Researcher: The target is a phasin domain-containing protein, or possibly one domain of it: MSLTNNWDGFLEAVRDGVVVLAKNTVNDAVSQAQNDAQAFIAKTETRLKRWGDALADGVIDLDDFEFLVGGQRDLAQLHALKAIGLAKAQLERFRQGLISLIVTSASEAVGL

The starting binder is a nanobody, numbered sequentially along its chain: EVQLVESGGGLVQAGGSLRLSCVASGISLAGSLNAWYRQPPGNERDWVATIVLGLIDYADSVKGRFTVSRDNAKNTLYLQMNSLEPEDTATYYCWDNKHKIWGQGTLVTVSS

Computed backbone of the complex, before any changes:
Amino acid sequence: MSLTNNWDGFLEAVRDGVVVLAKNTVNDAVSQAQNDAQAFIAKTETRLKRWGDALADGVIDLDDFEFLVGGQRDLAQLHALKAIGLAKAQLERFRQGLISLIVTSASEAVGL
Amino acid sequence: EVQLVESGGGLVQAGGSLRLSCVASGISLAGSLNAWYRQPPGNERDWVATIVLGLIDYADSVKGRFTVSRDNAKNTLYLQMNSLEPEDTATYYCWDNKHKIWGQGTLVTVSS
């Protein structure tokens, strides 16, 4: 199944995972974490769909997909989480967790 | 011995062009995900471009000015850089994701 064709399933998986990620990294700031995750996905949507579809087709493997998504880390600006005064180290843990969650959620969405 | 060796860096005036090469030894680049990254002085390493088979992606800051390509027969990755700006000043590194290896880098300096 392509990531593009299961985009809603992917978004749902990320949304659900962000609840746990926010608890573990950013003091349970779920609303801000969801806003920042959605902003990152929106900025990277065209790339994520293209790379996720390539993953589903076997053109790239999961290791390649992880590298590509990780390369987008600077687009995770986390404005909502920054606005409530979280520490830089907490923001970095959330950013890294978000990238990992996106990779896992995309892998599940394409049936890997 | 497995290595990636970049070349083609140097001093160029703004608006100029350079072509970087990355020659692989001991491994084949064919079928692998390859990337160019750059590290501006005093800053972190930034993604520039990625190529895997027919998938080519660029950072927004270089899109339309830079072109990545690969010649599998010469086992060489290229980065054509046009309309160079002082902000493009950095050490440029190539990456092979299958073998998890960086090149040693080539310095590009763009003067105004």
């Amino acid at each position: 199944m392509s990531l593009t064709n299961n985009w809603d399933g992917f978004l749902e998986a990320v949304r659900d995972g962000v609840v746990v990620l926010a608890k573990n990294t950013v003091n349970d700031a779920v609303s801000q974490a969801q806003n920042d995750a959605q902003a990152f996905i929106a900025k990277t949507e065209t790339r994520l769909k293209r790379w996720g579809d390539a993953l589903a087709d076997g053109v790239i493997d999961l290791d390649d997909f992880e590298f590509l998504v990780g390369g987008q880390r600077d687009l995770a600006q986390l404005h909502a989480l920054k606005a409530i005064g979280l520490a830089k180290a907490q923001l970095e843990r959330f950013r890294q967790g978000l990238i990992s969650l996106i990779v896992t959620s995309a892998s599940e969405a394409v049936g890997l | 011995e497995v290595q990636l060796v970049e070349s083609g860096g140097g001093l160029v005036q703004a608006g100029g062009s350079l072509r970087l090469s990355c020659v692989a030894s001991g491994i084949s680049l064919a079928g692998s995900l390859n990337a160019w990254y750059r590290q501006p002085p005093g800053n972190e390493r930034d993604w520039v471009a990625t190529i895997v088979l027919g998938l080519i992606d660029y950072a927004d800051s270089v899109k339309g000015r830079f072109t990545v390509s690969r010649d599998n027969a010469k086992n060489t990755l290229y980065l054509q850089m046009n309309s160079l700006e002082p902000e493009d000043t950095a050490t440029y590194y190539c990456w092979d994701n299958k073998h998890k290896i960086w090149g040693q880098g080539t310095l590009v300096t763009v003067s105004s």

What is the site like?

Modeller: It is mostly helical. The target offers hydrophobic W51, F67 and L68, basic R47, R50 and R73, acidic D63, D64 and D74, and a loop containing V59, I60 and D61. The nanobody meets it with all three CDRs and several framework residues. These structures and the binding verdicts drawn from them are computed, not measured. Each variant is compared with the parent, the best design up to that point.

Researcher: What happens if the binder takes L33I, D57R and N97S together?

Modeller: That variant is predicted to bind far more weakly. In the parent, L33 rests on target D64, F67 and L68, D57 pairs with target R50, and N97 hydrogen-bonds to target D63 and D64. The variant has no reliable pose, and the blame cannot be divided among its mutations.

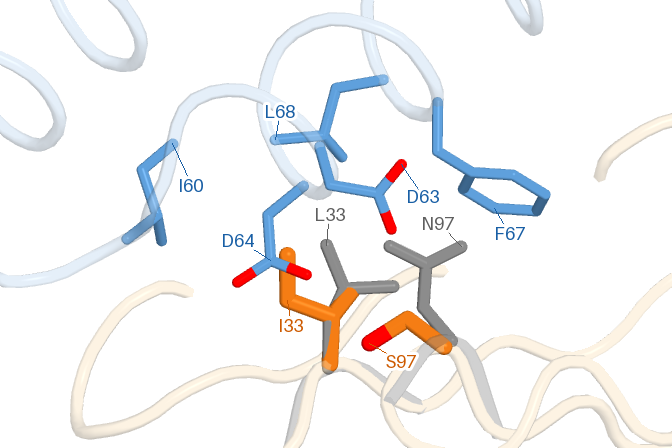
L33I and N97S laid onto the parent's pose near target D63, D64, F67 and L68, with old side chains gray, new ones orange and target residues blue. Dashes in these pictures mark polar contacts in a single prediction; the text goes by what most predictions agree on, which may be fewer bonds.

Researcher: How about L33T, I56L and N97D?

Modeller: They are expected to hurt badly, and the binder's placement becomes uncertain. Binder I56 only grazes target R50, but the other two positions face target D64 and F67. Less hydrophobic surface at 33 and a negative charge at 97 are both plausible causes.

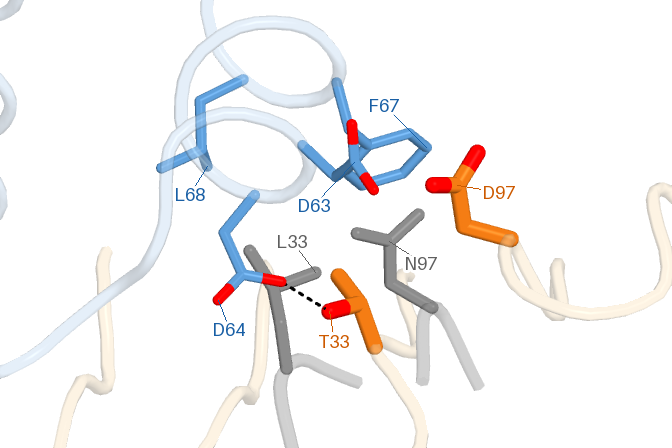
N97D and L33T with target D63, D64, F67 and L68.

Researcher: And L55V by itself?

Modeller: It underperforms in silico. Leucine at this CDR2 position lies against target R50, whereas valine just brushes target R50, W51 and A54. The shorter side chain probably lacks the reach to pack well.

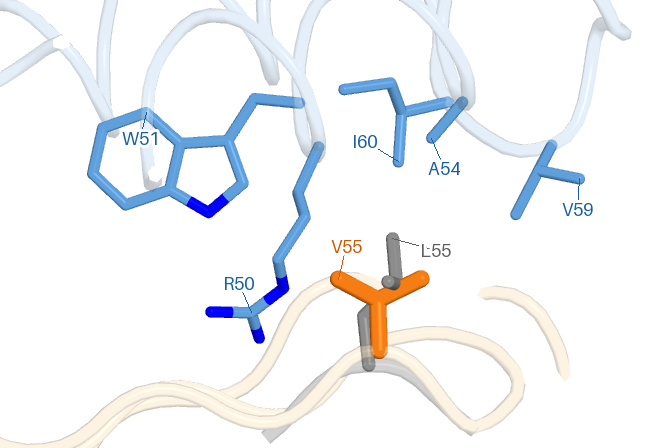
L55V with target R50, W51 and A54.

Researcher: What does D57M do?

Modeller: It is predicted to be harmful. In CDR2, D57 forms a salt bridge with target R50 and both hydrogen-bonds to and lies against target W51. Methionine has no charge and is a poor hydrogen-bond partner. The variant has no dependable pose, which suggests those polar contacts matter.

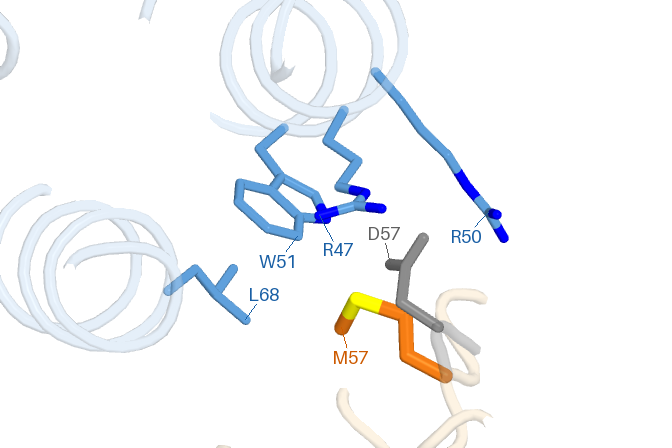
D57M with target R47, R50 and W51.

Researcher: Suppose CDR2 takes T50R, L53M and L55F.

Modeller: The set is computed to be strongly unfavorable. The parent's T50, L53 and L55 sit against target L68, V59 and R50, respectively. Longer or bulkier side chains might crowd that surface, but without a trustworthy pose this remains a guess.

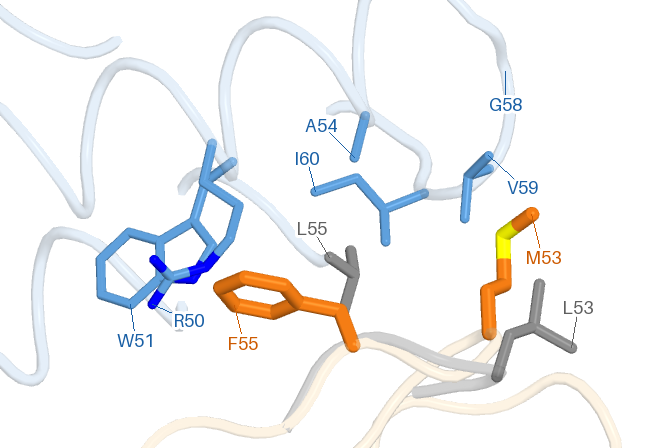
L55F and L53M laid onto the parent's pose near target R50, W51, A54 and V59.

Researcher: What about L33F with I56T and D57S?

Modeller: Much weaker binding is predicted, with no settled pose. Serine gives up the charge that binder D57 offers target R50, while phenylalanine adds bulk where binder L33 meets target F67 and L68. Either could contribute, as could the change at 56.

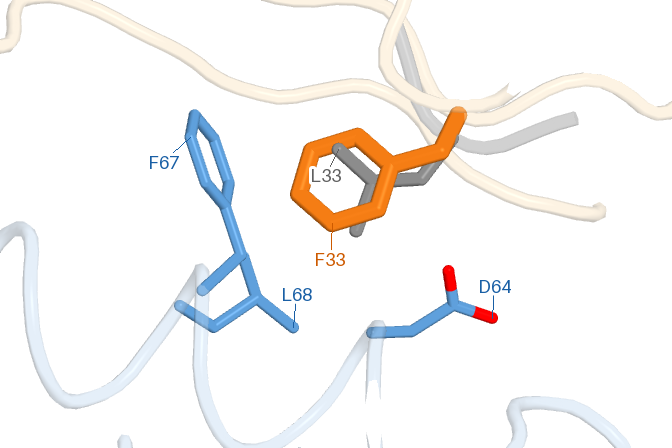
L33F with target D64, F67 and L68.

Researcher: How does I56P fare?

Modeller: It is expected to hurt. The binder's isoleucine has only a glancing contact with target R50, and proline keeps no lasting contact. So small a loss explains little. Proline restricts the backbone, however, and may disturb the neighboring L55 and D57.

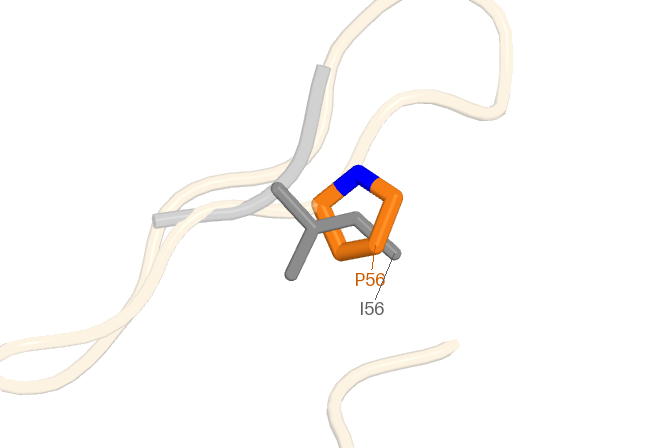
I56P, with no target residue close enough to be drawn.

Researcher: And N97D alone?

Modeller: This variant is predicted to bind more weakly. In CDR3, N97 hydrogen-bonds to target D63 and D64 and leans on target F67. Aspartate touches target D64 and hydrogen-bonds to its backbone, but puts a negative charge near target D61 and D64. Binder L33 also loses target F67, and binder E44 approaches the similarly charged target D74. New packing by binder W47 and D57 does not make up for this. I infer that the acidic patch prefers the neutral amide, which can donate hydrogen bonds without being repelled.

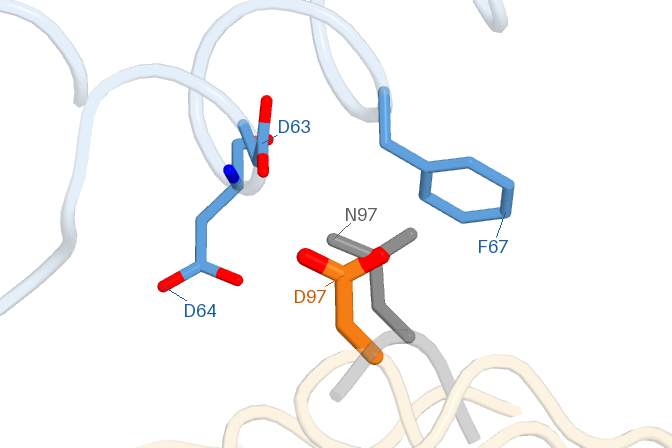
N97D with target D63, D64 and F67.

Researcher: What comes of A35V, V52T and D57R?

Modeller: They underperform in silico by a wide margin, leaving the pose unresolved. In the parent, A35 skims target F67 and V52 rests on target I60. Arginine at 57 would replace an attraction to target R50 with repulsion. That is a reasonable suspect, though this variant does not isolate it.

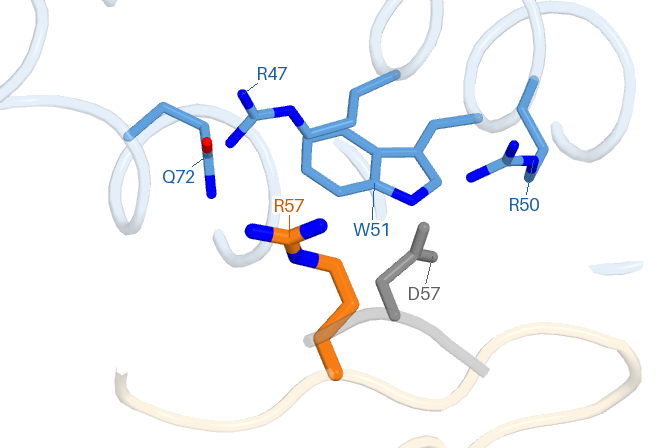
D57R with target R47, R50 and W51.

Researcher: What if L33F is the only mutation?

Modeller: It is computed to be unfavorable, and no convincing pose emerges. Leucine in this CDR1 position fits against target D64, F67 and L68. A rigid ring may fit that space poorly, so being hydrophobic is apparently not enough.

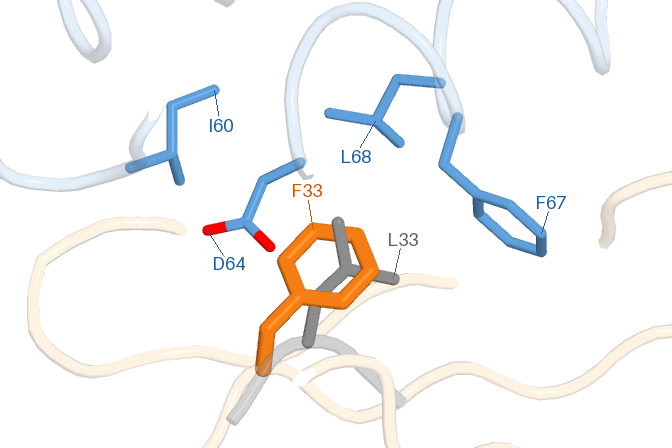
L33F with target I60, D64, F67 and L68.

Researcher: How do L33H, V52T and L53F work together?

Modeller: They are predicted to be harmful. All three replace aliphatic side chains that touch the target: L33 at the F67 and L68 patch, and V52 and L53 at the loop residues I60 and V59. The new pose is too uncertain to show which replacement matters.

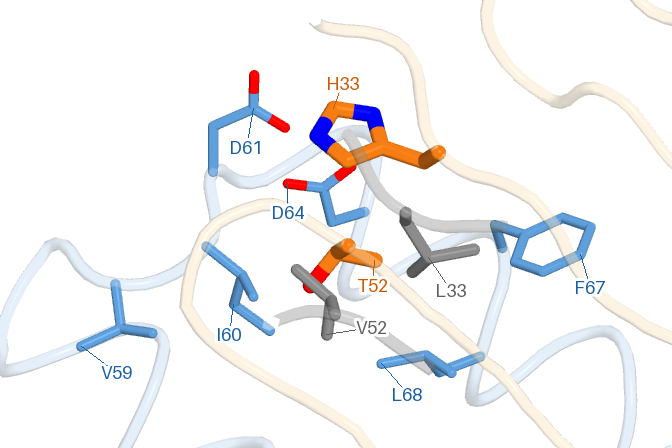
L33H and V52T with target V59, I60, D64, F67 and L68.

Researcher: What about V52K?

Modeller: It is predicted to bind more tightly and becomes the parent. Valine simply rests on target I60. Lysine extends from CDR2 to form a salt bridge with target D64 and a hydrogen bond to the backbone of target V59, while binder L55 gains contact with target W51. A long, positive side chain seems well matched to the spot where the target's loop meets its acidic patch.

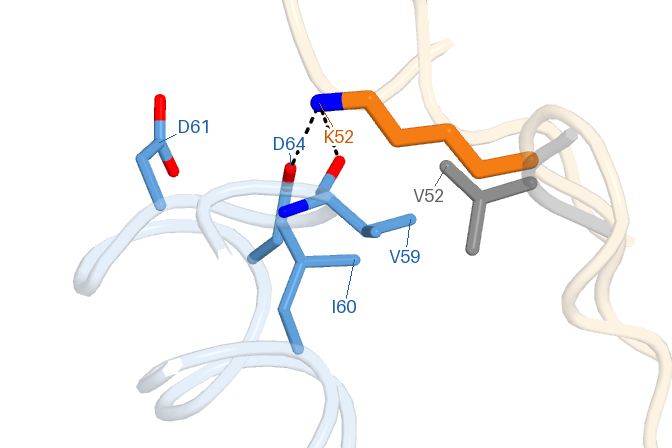
V52K with target V59, I60, D61 and D64.

Researcher: Does S28T change anything?

Modeller: It is predicted to be harmless, with no real gain either. Neither serine nor threonine at this CDR1 position stays in contact with the target, so the extra methyl group has nothing there to engage. The parent keeps S28.

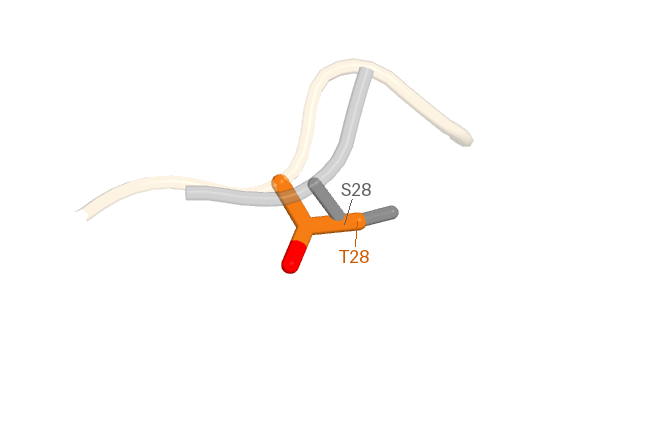
S28T, with no target residue near enough to be drawn.

Researcher: And K52H?

Modeller: That is expected to hurt. Histidine keeps the hydrogen bond to the backbone of target V59 and lies against target I60, but loses the salt bridge with target D64. Histidine is shorter than lysine and mostly uncharged. Since valine also lacks that bridge, the charge pair is the likeliest source of lysine's advantage.

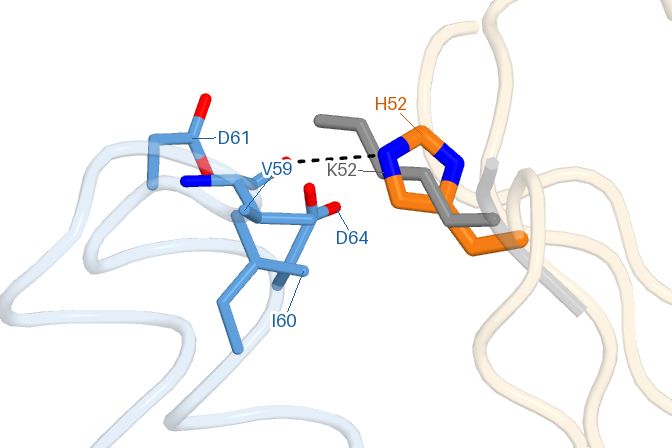
K52H with target V59, I60, D61 and D64.

Researcher: What is the effect of G54D?

Modeller: It outperforms the parent in silico and is carried forward. Neither glycine nor aspartate at this CDR2 position makes a lasting target contact, so the contacts do not explain the gain. An effect on loop shape or overall charge is possible.

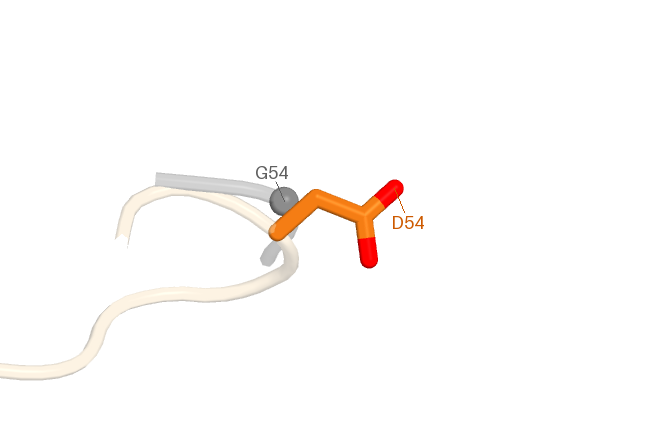
G54D, with no target residue close enough to be drawn.

Researcher: How about W95Y?

Modeller: Predicted binding is essentially unchanged. Tryptophan and tyrosine both lie against target F67 from CDR3, which suggests either aromatic ring serves. The parent retains W95.

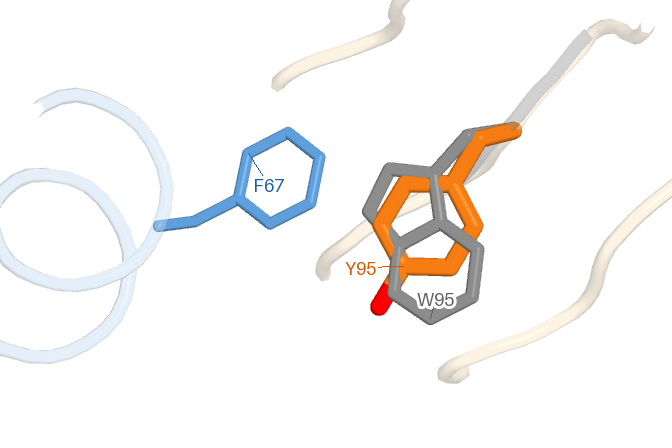
W95Y with target F67.

Researcher: And A30E?

Modeller: It is expected neither to help nor to hurt. This CDR1 position has no persistent contact with the target before or after, so the new charge seems to find no partner there. The mutation is not adopted.

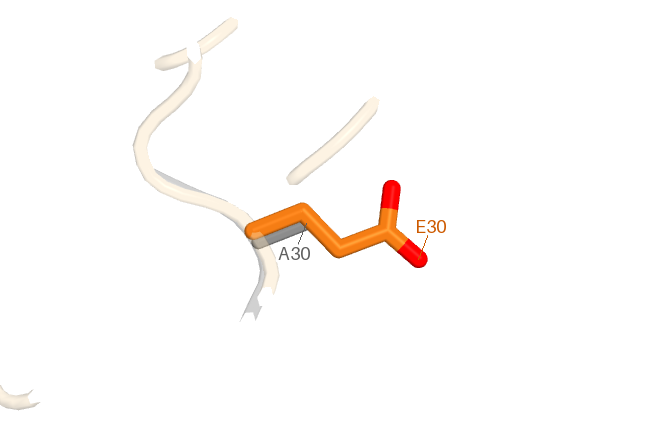
A30E, with no target residue near enough to be drawn.

Researcher: What if A30E, L53G and W95Y go in together?

Modeller: The combination is computed to be favorable, and all three enter the parent. Binder Y95 keeps the contact with target F67, and E30 stays clear of the target. Binder L53 touched target V59 at the start but no longer does so steadily in the parent, and glycine adds no contact. The contacts therefore leave the gain unexplained. A30E and W95Y each make little difference alone, but L53G has no separate variant, so its effect cannot be told apart from a joint one.

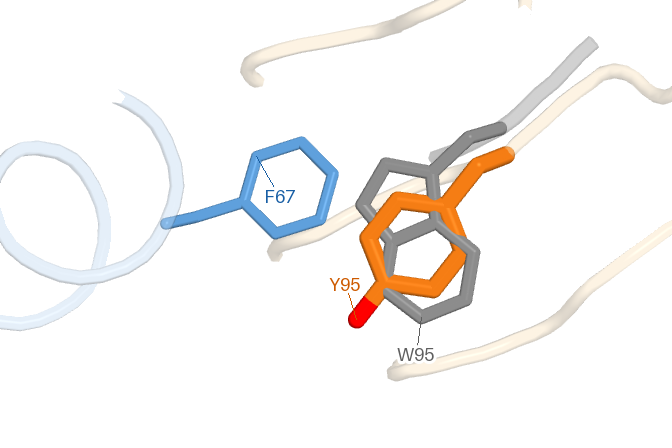
W95Y, one of this variant's mutations, with target F67.

Researcher: What does L55F do in this parent?

Modeller: Weaker binding is predicted, so leucine stays. It lies against target R50 and W51, whereas phenylalanine trades R50 for target A54, V59 and I60. Binder K52 picks up target I60 but loses its hydrogen bond to the V59 backbone. Binder A35 and W47 lose contact with target F67 and Q72, respectively, and although binder D57 gains packing on target R50, binder K63 comes close to that same positive charge. The ring seems to shift the surrounding interface. With valine also underperforming, leucine looks like the best-fitting size of the three.

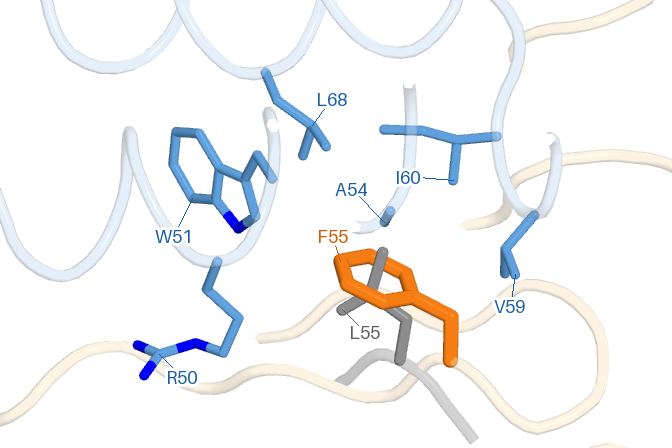
L55F with target R50, W51, A54, V59 and I60.

Researcher: Which design is best overall?

Modeller: The one carrying A30E, V52K, L53G, G54D and W95Y. It is predicted to bind far more tightly than the starting nanobody, and its interface is modelled with confidence. Its sequence is: EVQLVESGGGLVQAGGSLRLSCVASGISLEGSLNAWYRQPPGNERDWVATIKGDLIDYADSVKGRFTVSRDNAKNTLYLQMNSLEPEDTATYYCYDNKHKIWGQGTLVTVSS

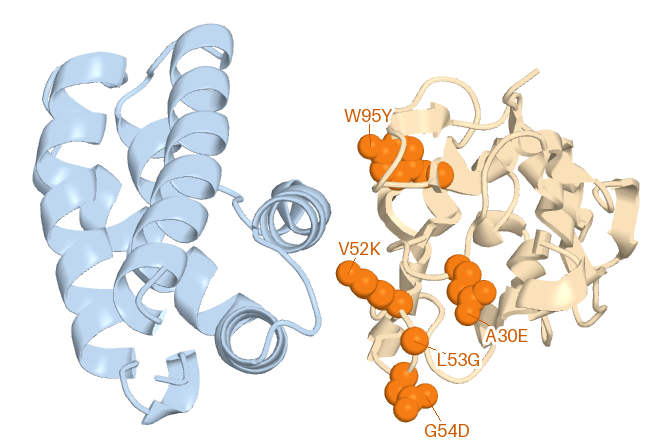
The whole final complex, with the target pale blue, the binder pale orange and side chains that differ from the start as orange spheres.

Researcher: So what does this target want from a binder?

Modeller: The predictions favor close-fitting packing surrounded by matched charges. Target F67 and L68 are covered by binder L33, A35, Y37, T50 and an aromatic residue at 95, either tyrosine or tryptophan. Target R50 and W51 take leucine at binder position 55 and aspartate at 57. The acidic patch around target D63 and D64 suits lysine at binder position 52 and neutral asparagine at 97, with binder K100 pairing with D63. In the framework, binder W47 packs against the target, while E44 and D60 pair with target R73 and R47, though no variant probes these.

The predictions also favor aspartate at binder position 54, and glycine at 53 in combination with E30 and Y95, for reasons the contacts do not reveal. They argue against a negative charge at 97, losing the charge at 52 or 57, proline at 56, valine at 55, and phenylalanine in place of leucine at 33 or 55.